# Designing a two-helix binder against a bacterial ATP-binding protein

The target is an ATP-binding protein from Paenibacillaceae, and the binder is a 72-residue miniprotein.

Target sequence: MRQVSVRLTPSMNEWAKLNGLVASFCKAQSLTNELRLDLQLVCEEWFTNIVVHGYEEGGIHPSGAAPIDAELRLEESDEIVLTFRDGAGFFNPLEREKPDLGLEAEERPIGGLGIHLIRAKMDNCSYARTNDRNVFAMRVTARRMKQ

Starting binder sequence: MKEKAEKKIRKIAEYFIERIERRAKEFREEYNSPGLSDEEKKELEEDFFRYVGTLLKEFFKLMEKLLKEEKK

Predicted structure:
Amino acid sequence: MRQVSVRLTPSMNEWAKLNGLVASFCKAQSLTNELRLDLQLVCEEWFTNIVVHGYEEGGIHPSGAAPIDAELRLEESDEIVLTFRDGAGFFNPLEREKPDLGLEAEERPIGGLGIHLIRAKMDNCSYARTNDRNVFAMRVTARRMKQ
Amino acid sequence: MKEKAEKKIRKIAEYFIERIERRAKEFREEYNSPGLSDEEKKELEEDFFRYVGTLLKEFFKLMEKLLKEEKK
């Protein structure tokens, strides 16, 4: 299974569903436990950021909100691409990088620290805004268990 | 300047503590699920300790960056 996707309501109740999808994808691709945990970690960080900071803090109620789409894909290059699409307001996490780790706004939520974890675990990240949705993609080379 | 650094350290620590506490609650619930084999319990423990170890490494990396930023 080289590609899996799920459509999620923007609520933390949906985290278990996303987490399970990631685990199943990793098992199907025989990825190392270390990489599986890294993928689960970055998914948790980014999904939480979308739900809490994109929707809840943006005043968007989950029952009427555009869904969050998450996808994992294994490309021919042996890269795993993790892509999130959400309908929250414009938010490019890659523009927030500062030498002081984005901590100058002491009164803001801690969610900004998540990008540091994502960058520590992923080889590359990219952002685009299309069709009134944020599209955030994270890439990492597949690491597989030896047979 | 020290007051700002102390606030940054506290916010970083609160972030990592919250993450560890949330994961520990999930671990405890999963570990105590009926029907788990000894091997499944061991896997849950290894995942939890790896998660905590990962967060500690990232915490220290952020602390090192803060120390560099406090230099003239």

Everything below, structures and outcomes alike, is computed, and no experiment has yet tested any of it.

## 1. K11R

From what the model says, K11R likely has no effect on binding, so the starting design stayed the incumbent. Position 11 lies in the binder's first helix. The lysine there came only loosely near the target's E106, R108 and L113. The arginine did more on paper: its side chain hydrogen-bonded to the backbone of the target's L103 and E106 and packed against L103. Both residues carry a positive charge, so the swap may simply have changed too little in character to matter.

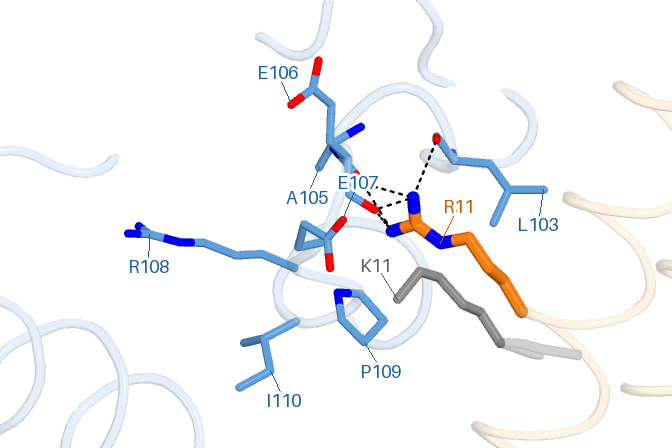
Close-up of K11R, with the old side chain in gray, the new one in orange and target residues including L103 and E106 in blue. These views use one predicted model apiece and draw its polar contacts as dashes; a bond that most other predictions lack is treated as absent in the text.

## 2. K8E/K11Y/R28L/E69K

The predicted affinity annotation for K8E/K11Y/R28L/E69K reads: no departure from the incumbent. The starting design carried on. In helix 1, K8 had packed on the target's L103; E8 packed on L101 instead and formed a salt bridge with R108. Y11 lay against R108, I110 and L113, and its side chain hydrogen-bonded to the backbone of P109. Position 28 had no steady target contact before or after. In helix 2, E69 had rested against D100, and K69 turned that into a salt bridge between opposite charges.

Elsewhere, the binder's E58 gained a hydrogen bond to H116, while I12 lost its packing on L103 and K65 its packing on L101. The gains and losses may have offset one another, though a four-part change can't show which piece did what.

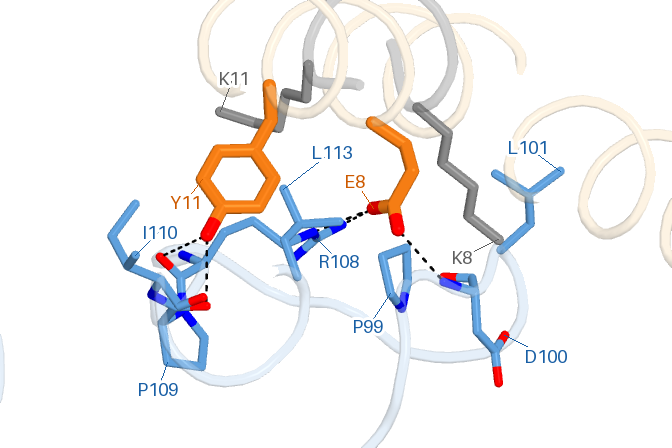
Close-up of K11Y and K8E beside the target's L101, R108, P109, I110 and L113.

## 3. Y51K

Introduce Y51K and what you get is a predicted improvement in binding, a plain one, and this design became the new incumbent. Position 51 is in helix 2. The tyrosine had only brushed L41 and E44 on the target, whereas the lysine packed on L37. The change had a cost, since the binder's R19 lost its salt bridge with E44. A likely reason for the gain is charge: lysine brings a positive group to a stretch of target surface that includes the acidic E44, although no direct salt bridge between the two was modelled.

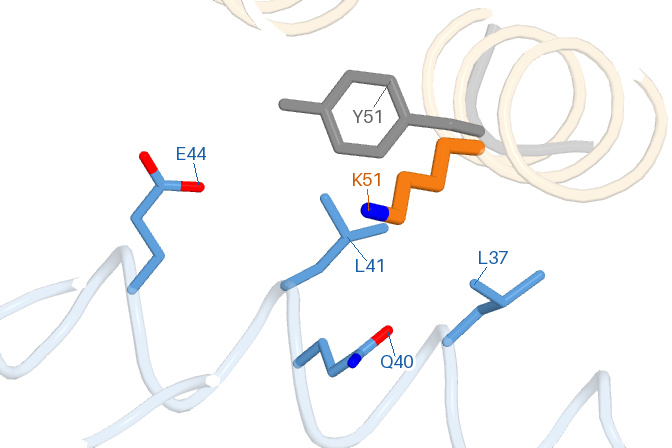
Close-up of Y51K with the target's L37, Q40, L41 and E44.

## 4. K11R

Variant K11R, predicted target affinity versus the incumbent: similar. The Y51K design was kept. This is the substitution from the first design, now made with K51 in place. K11 hovered near E106, E107, P109 and L113 without settling on any of them; R11 packed on P109. Over the same step, the binder's Y15 lost its packing on E45. Once again one positively charged side chain replaced another, which may be why a new contact came with no expected benefit.

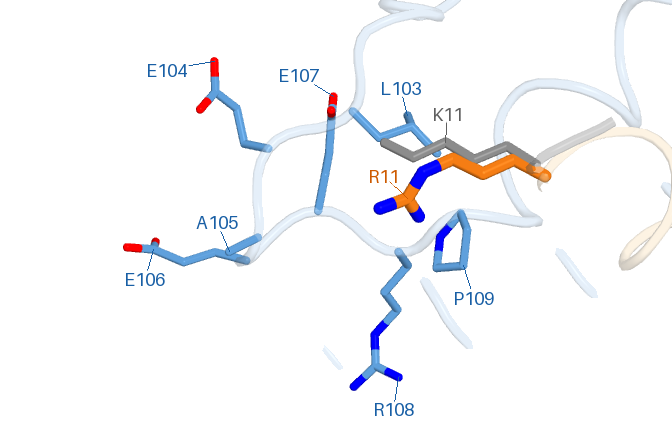
Close-up of K11R in the Y51K design, with target residues including L103, E106 and P109.

## 5. R22E

If I had to sum up the predicted binding of R22E in a word, it'd be worse, and by a large margin. The Y51K design remained the incumbent. R22, in helix 1, had formed a salt bridge with the target's E44. With glutamate there, the model no longer settled on a binding pose it could trust, so the new side chain's contacts can't be read. The chemistry offers a sensible inference all the same: the swap puts a negative charge where the binder had been meeting a negative target residue, trading attraction for repulsion.

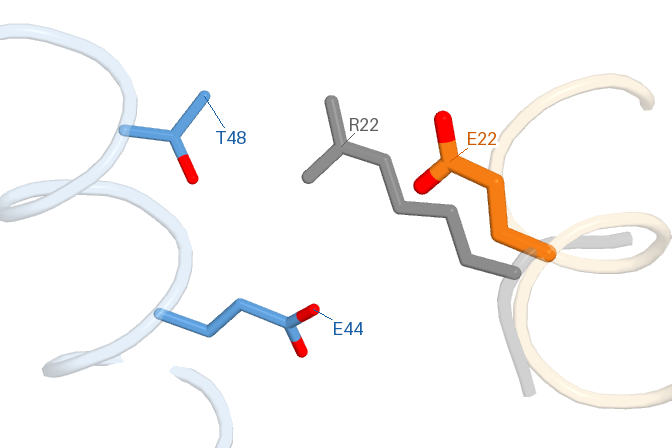
Close-up of R22E with the target's E44 and T48.

## 6. R22M

From what the model says, R22M likely diminishes binding, and the Y51K design stayed in place. This drop was plain, but smaller than the one for glutamate at the same position. M22 came only marginally near E44, and the salt bridge was gone. The binder's own E26 also ended up close to E44, like charge facing like charge. Methionine is of useful length but uncharged, so it probably can't replace what arginine offers an acidic partner. It does at least avoid placing a negative charge there.

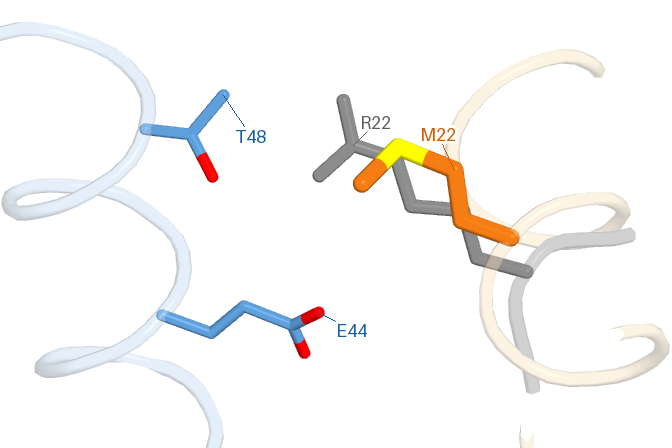
Close-up of R22M with the target's E44 and T48.

## 7. R50M

The predicted affinity annotation for R50M reads: no departure from the incumbent, so Y51K was still the design to beat. R50 sits in helix 2 and had packed on the target's L37. M50 did the same. Around it, the binder's Y15 and F16 picked up packing on L117 and E26 gained a hydrogen bond to W15, while D47 lost its packing on L37 and T54 its packing on L41. Since arginine's contact here was packing rather than a salt bridge, methionine's long, greasy side chain could plausibly stand in for it.

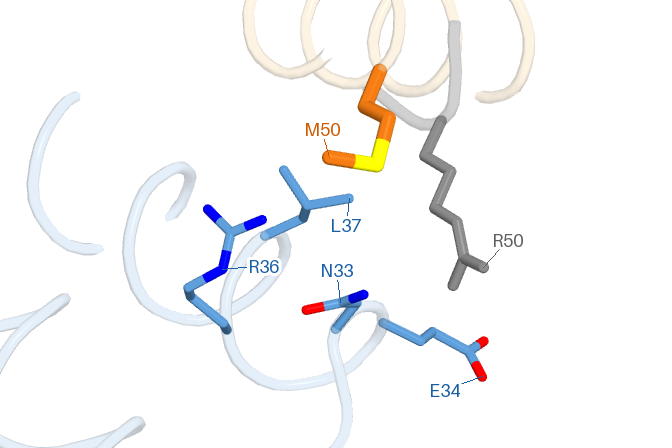
Close-up of R50M with the target's N33, E34, R36 and L37.

## 8. E69G

Introduce E69G and what you get is no predicted shift in binding. The incumbent was unchanged. E69, towards the end of helix 2, had been close to the target's D100, two negative charges near each other. Glycine has no side chain to speak of and made no steady contact. The binder's Y15 also lost its packing on E45. Removing a like-charge pair might have been expected to help, but the model saw no such benefit, perhaps because this position contributes little to the interface.

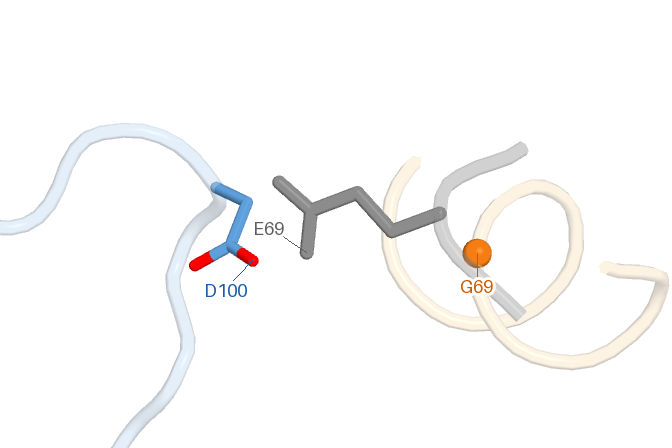
Close-up of E69G with the target's D100.

## 9. Y15Q

Variant Y15Q, predicted target affinity versus the incumbent: much higher. This design, carrying Y51K and Y15Q, became the new incumbent. Position 15 is in helix 1. The tyrosine had hydrogen-bonded to the target's E45 and packed on E45, I110 and L113. The glutamine's side chain hydrogen-bonded to the backbone of L113 instead, while still packing on that residue.

The whole pose shifted as well. The binder's I12 now packed on G112, and E58 hydrogen-bonded to H116 through both its backbone and its side chain; T54 lost its packing on L41. Glutamine's polar side chain may suit the exposed backbone at L113, but with the pose moving too, the size of the gain can't be pinned on that one bond.

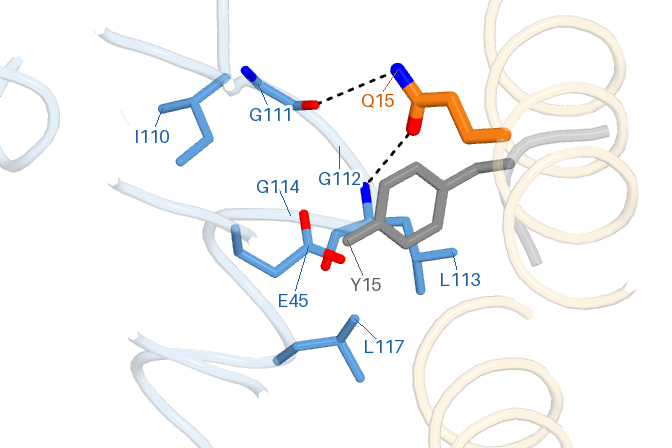
Close-up of Y15Q with target residues including E45, I110, G112 and L113.

## 10. T54V

If I had to sum up the predicted binding of T54V in a word, it'd be worse. The Y15Q design stayed the incumbent. T54, in helix 2, had only light contact with the target's L41 and K121, while V54 packed on K121. Valine is close to threonine in size but has no hydroxyl group. On contacts alone the new side chain looks at least as well placed as the old one, so the modelled interface doesn't explain the decline.

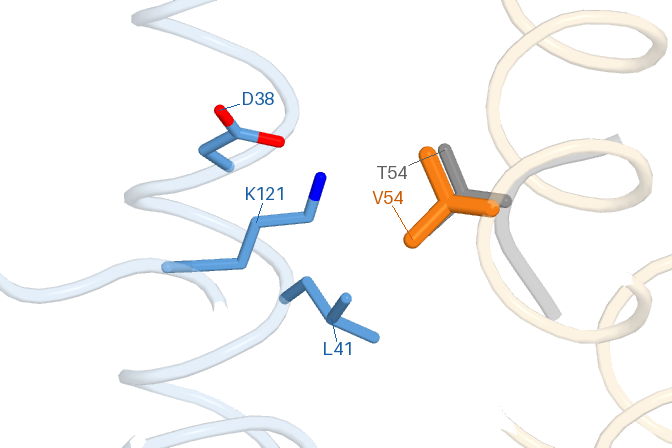
Close-up of T54V with the target's D38, L41 and K121.

## 11. F16Y

From what the model says, F16Y likely diminishes binding, and severely. The Y15Q design was retained. F16 is in helix 1, and in the incumbent it touched the target's L113 only lightly. With tyrosine, the model gave no pose firm enough to read contacts from. The two side chains differ by a single hydroxyl group, so a reasonable inference is that this spot, next to a leucine, has no good place for a polar group.

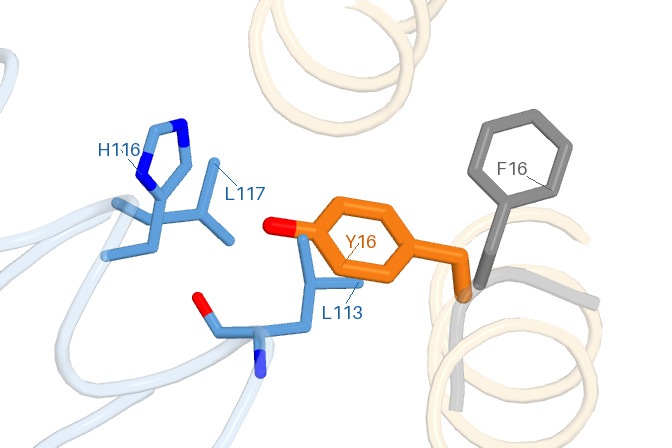
Close-up of F16Y, with the variant laid onto the earlier design's pose beside the target's L113, H116 and L117.

## 12. K11R

The predicted affinity annotation for K11R reads: no departure from the incumbent. The Y15Q design held its place. This was the same substitution again, now on the shifted pose. K11 lay loosely near the target's R108, and R11's side chain hydrogen-bonded to the backbone of L103. That bond also appeared when arginine was placed in the starting design, with the same flat result. It probably sits too far towards the edge of the interface to count for much.

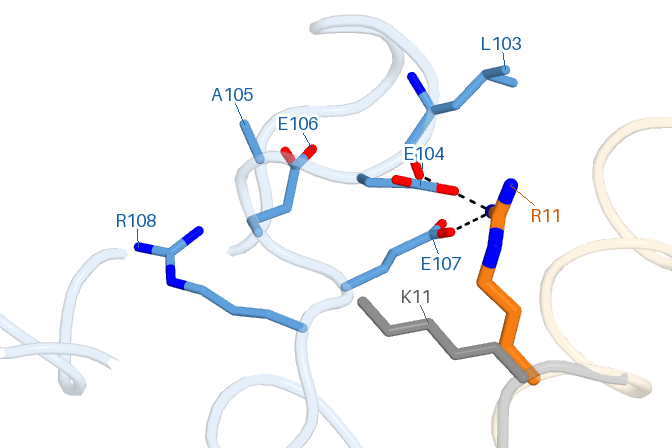
Close-up of K11R in the Y15Q design, with target residues including L103 and R108.

## 13. R23Q/E26Y/R28L/E58V

Introduce R23Q/E26Y/R28L/E58V and what you get is a predicted improvement in binding, a plain one, and the four-part design became the new incumbent. In helix 1, R23 had formed a salt bridge with the target's E44, and Q23 kept a hydrogen bond to it. E26 had no steady contact, whereas Y26 packed on W15 and E44. Position 28 again touched nothing steadily. In helix 2, E58 gave up its hydrogen bonds to H116, and V58 packed on L113, H116 and L117.

Nearby, the binder's R22 gained a salt bridge with E45 and packing on T48, K51 gained packing on L41, and L55 lost its packing on L117. The added aromatic and greasy contacts may have helped, but nothing here separates the four changes.

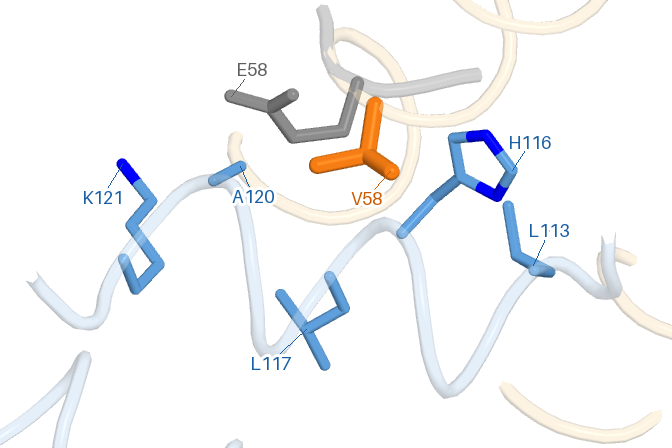
Close-up of E58V with target residues including L113, H116 and L117.

## 14. I12K/Y26R/L55I/E69K

Variant I12K/Y26R/L55I/E69K, predicted target affinity versus the incumbent: lower. The previous four-part design stayed. K12 still packed on the target's G112, and I55 still packed on L41. R26 kept the packing on W15 and E44 and added a salt bridge with E44. K69 had no steady contact, where E69 had lightly touched I110. The binder's R22 lost its packing on T48. Most of the listed contacts survived or grew, so they don't account for the decline, and the four changes can't be told apart.

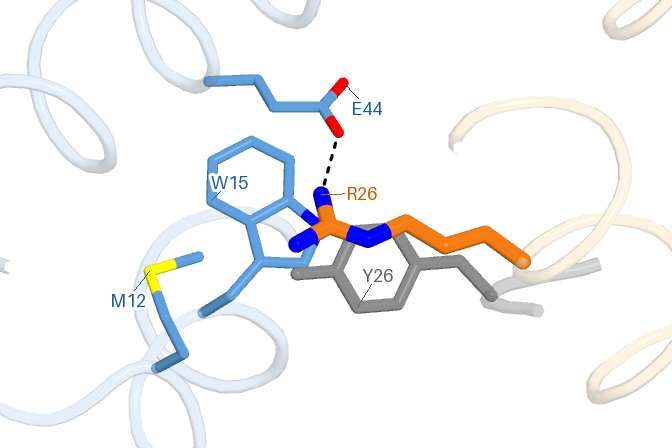
Close-up of Y26R with the target's M12, W15 and E44.

## 15. E69N

If I had to sum up the predicted binding of E69N in a word, it'd be neutral. The incumbent was unchanged. E69 had only a light touch on the target's I110, and N69 had no steady contact at all. The binder's K8 picked up packing on I110. As with glycine at this position, losing the glutamate cost nothing in the prediction, which fits a residue at the margin of the interface.

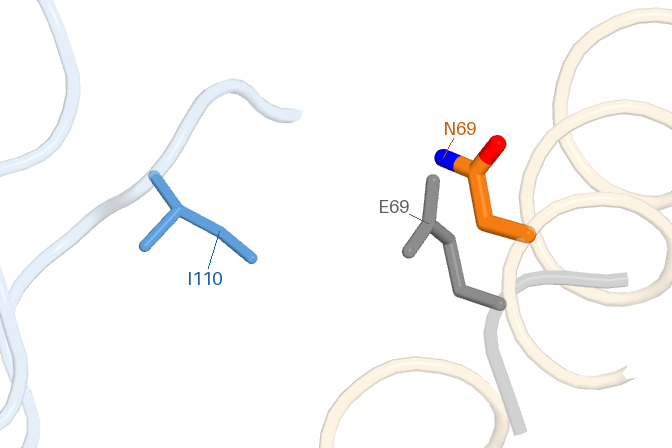
Close-up of E69N with the target's I110.

## 16. F16W/Q23I/L55A/F59N

From what the model says, F16W/Q23I/L55A/F59N likely diminishes binding, by a large margin. The incumbent stayed. Before the change, F16 packed on the target's L113, Q23 hydrogen-bonded to E44, L55 packed on L41, and F59 lay lightly against L113. Afterwards the model offered no trustworthy pose, so none of the replacements can be judged by its contacts. Several features were altered at once: a bulkier ring at 16, no polar group at 23, and less greasy surface at 55 and 59. Any of these could have contributed.

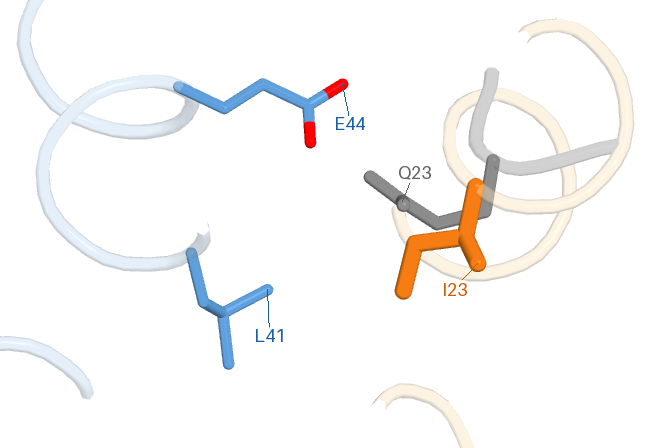
Close-up of Q23I with the target's L41 and E44.

## 17. K4P/K8R/Q15T/E43D

The predicted affinity annotation for K4P/K8R/Q15T/E43D reads: decline from the incumbent, which therefore remained. Positions 4 and 43 had no steady target contact before or after. K8 had lightly touched I110, and R8 had nothing steady. T15 still packed on the target's L113 but lost the side-chain hydrogen bond to its backbone, and the binder's I12 lost its packing on G112. Threonine is shorter than glutamine, which may be why that bond vanished. Even so, proline is also a poor fit inside a helix, so the blame can't be assigned.

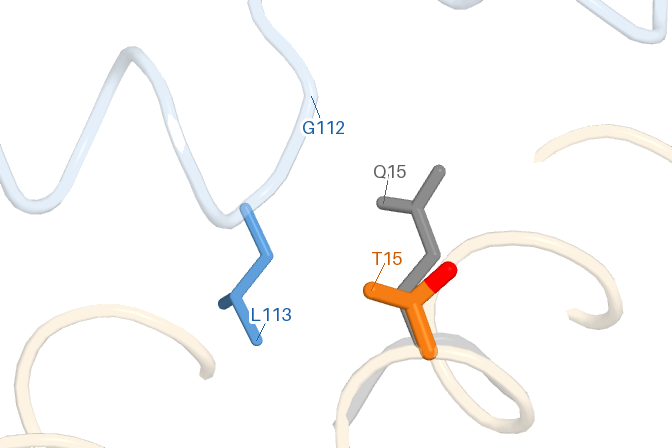
Close-up of Q15T with the target's G112 and L113.

## 18. F16M

Introduce F16M and what you get is no predicted shift in binding. The incumbent carried on. The phenylalanine had packed on the target's L113, and the methionine did too. Methionine has no ring, but it is similarly greasy and fairly large. That suggests position 16 needs a sizeable nonpolar side chain more than it needs an aromatic one, in keeping with the sharp loss predicted for tyrosine.

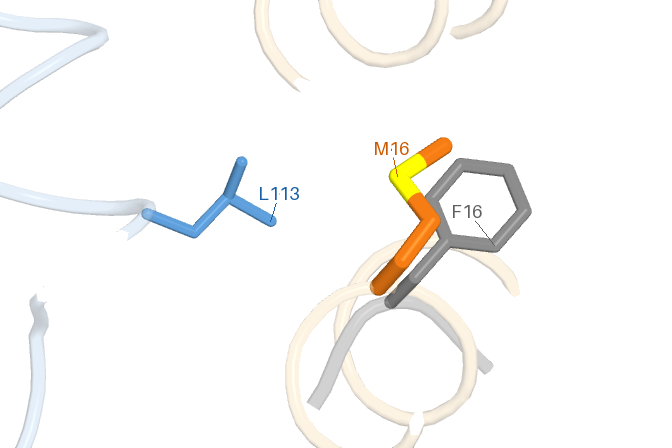
Close-up of F16M with the target's L113.

## 19. Q15H

Variant Q15H, predicted target affinity versus the incumbent: lower. The incumbent was kept. H15 still packed on the target's L113, but it hydrogen-bonded to E45 rather than to the L113 backbone, and the pose shifted. The binder's R19 gained a salt bridge with E44 and packing on E45, and Q23 gained packing on L41. In exchange, I12 lost its packing on G112, R22 its salt bridge with E45, and V58 its packing on H116. The loss of glutamine's bond to the L113 backbone is a plausible part of the decline, alongside the wider shift.

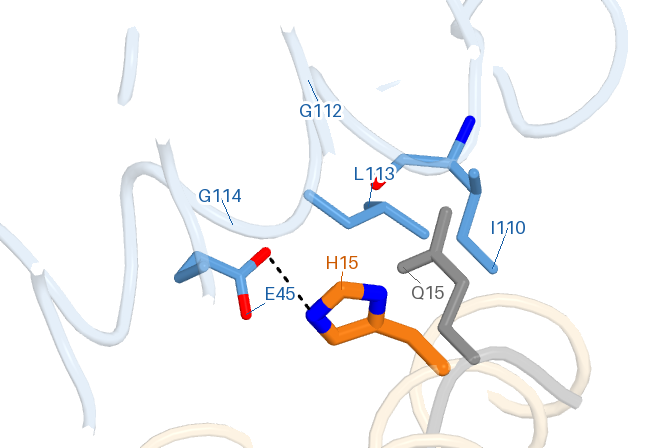
Close-up of Q15H with target residues including E45, G112 and L113.

The best design overall was therefore the one from the thirteenth round, carrying Y15Q, R23Q, E26Y, R28L, Y51K and E58V. It is predicted to bind far better than the starting design, with a confidently modelled interface.

Final binder sequence: MKEKAEKKIRKIAEQFIERIERQAKYFLEEYNSPGLSDEEKKELEEDFFRKVGTLLKVFFKLMEKLLKEEKK

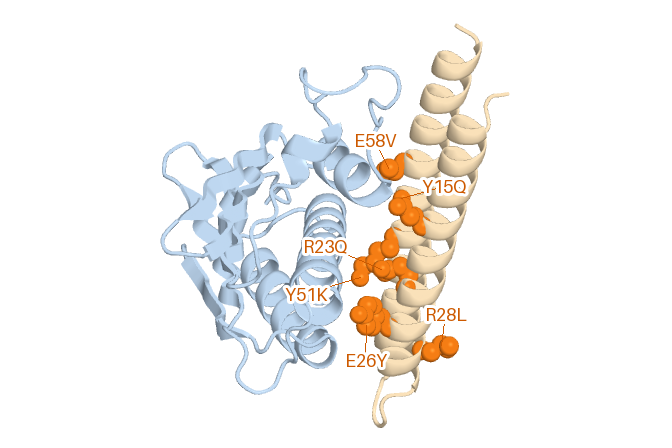
The whole final complex, with the target in pale blue, the binder in pale orange and the side chains that differ from the start as orange spheres.

## What this target wants from a binder

The predictions favor a binder that answers the target's acidic pair, E44 and E45, with positive charge. Position 22 is the clearest case: arginine was best, uncharged methionine was worse, and glutamate was far worse. Lysine at 51 was also favored over tyrosine, though its modelled contacts are with leucines.

Around L113, the predictions favor two different side chains next to each other. Position 15 did best with glutamine, which reaches the backbone of L113. Tyrosine and histidine both did worse, as did a combination containing threonine. Position 16 wants something large and greasy: phenylalanine and methionine looked equivalent, while tyrosine's extra hydroxyl came with a large loss. Tryptophan there was tried only within a combination that failed badly, so it remains in doubt.

Tyrosine at 26, against W15, and valine at 58, against L113, H116 and L117, look promising, but they arrived together with other changes and haven't been isolated. Threonine at 54 is worth keeping over valine, even though the contacts don't say why.

Other positions are forgiving. Arginine and methionine looked interchangeable at 50, as did lysine and arginine at 11, and position 69 tolerated glycine and asparagine. Extra contacts at 11 never brought a predicted gain. The things to avoid are negative charge at 22, a polar group at 16, and the assumption that one more contact means a better binder.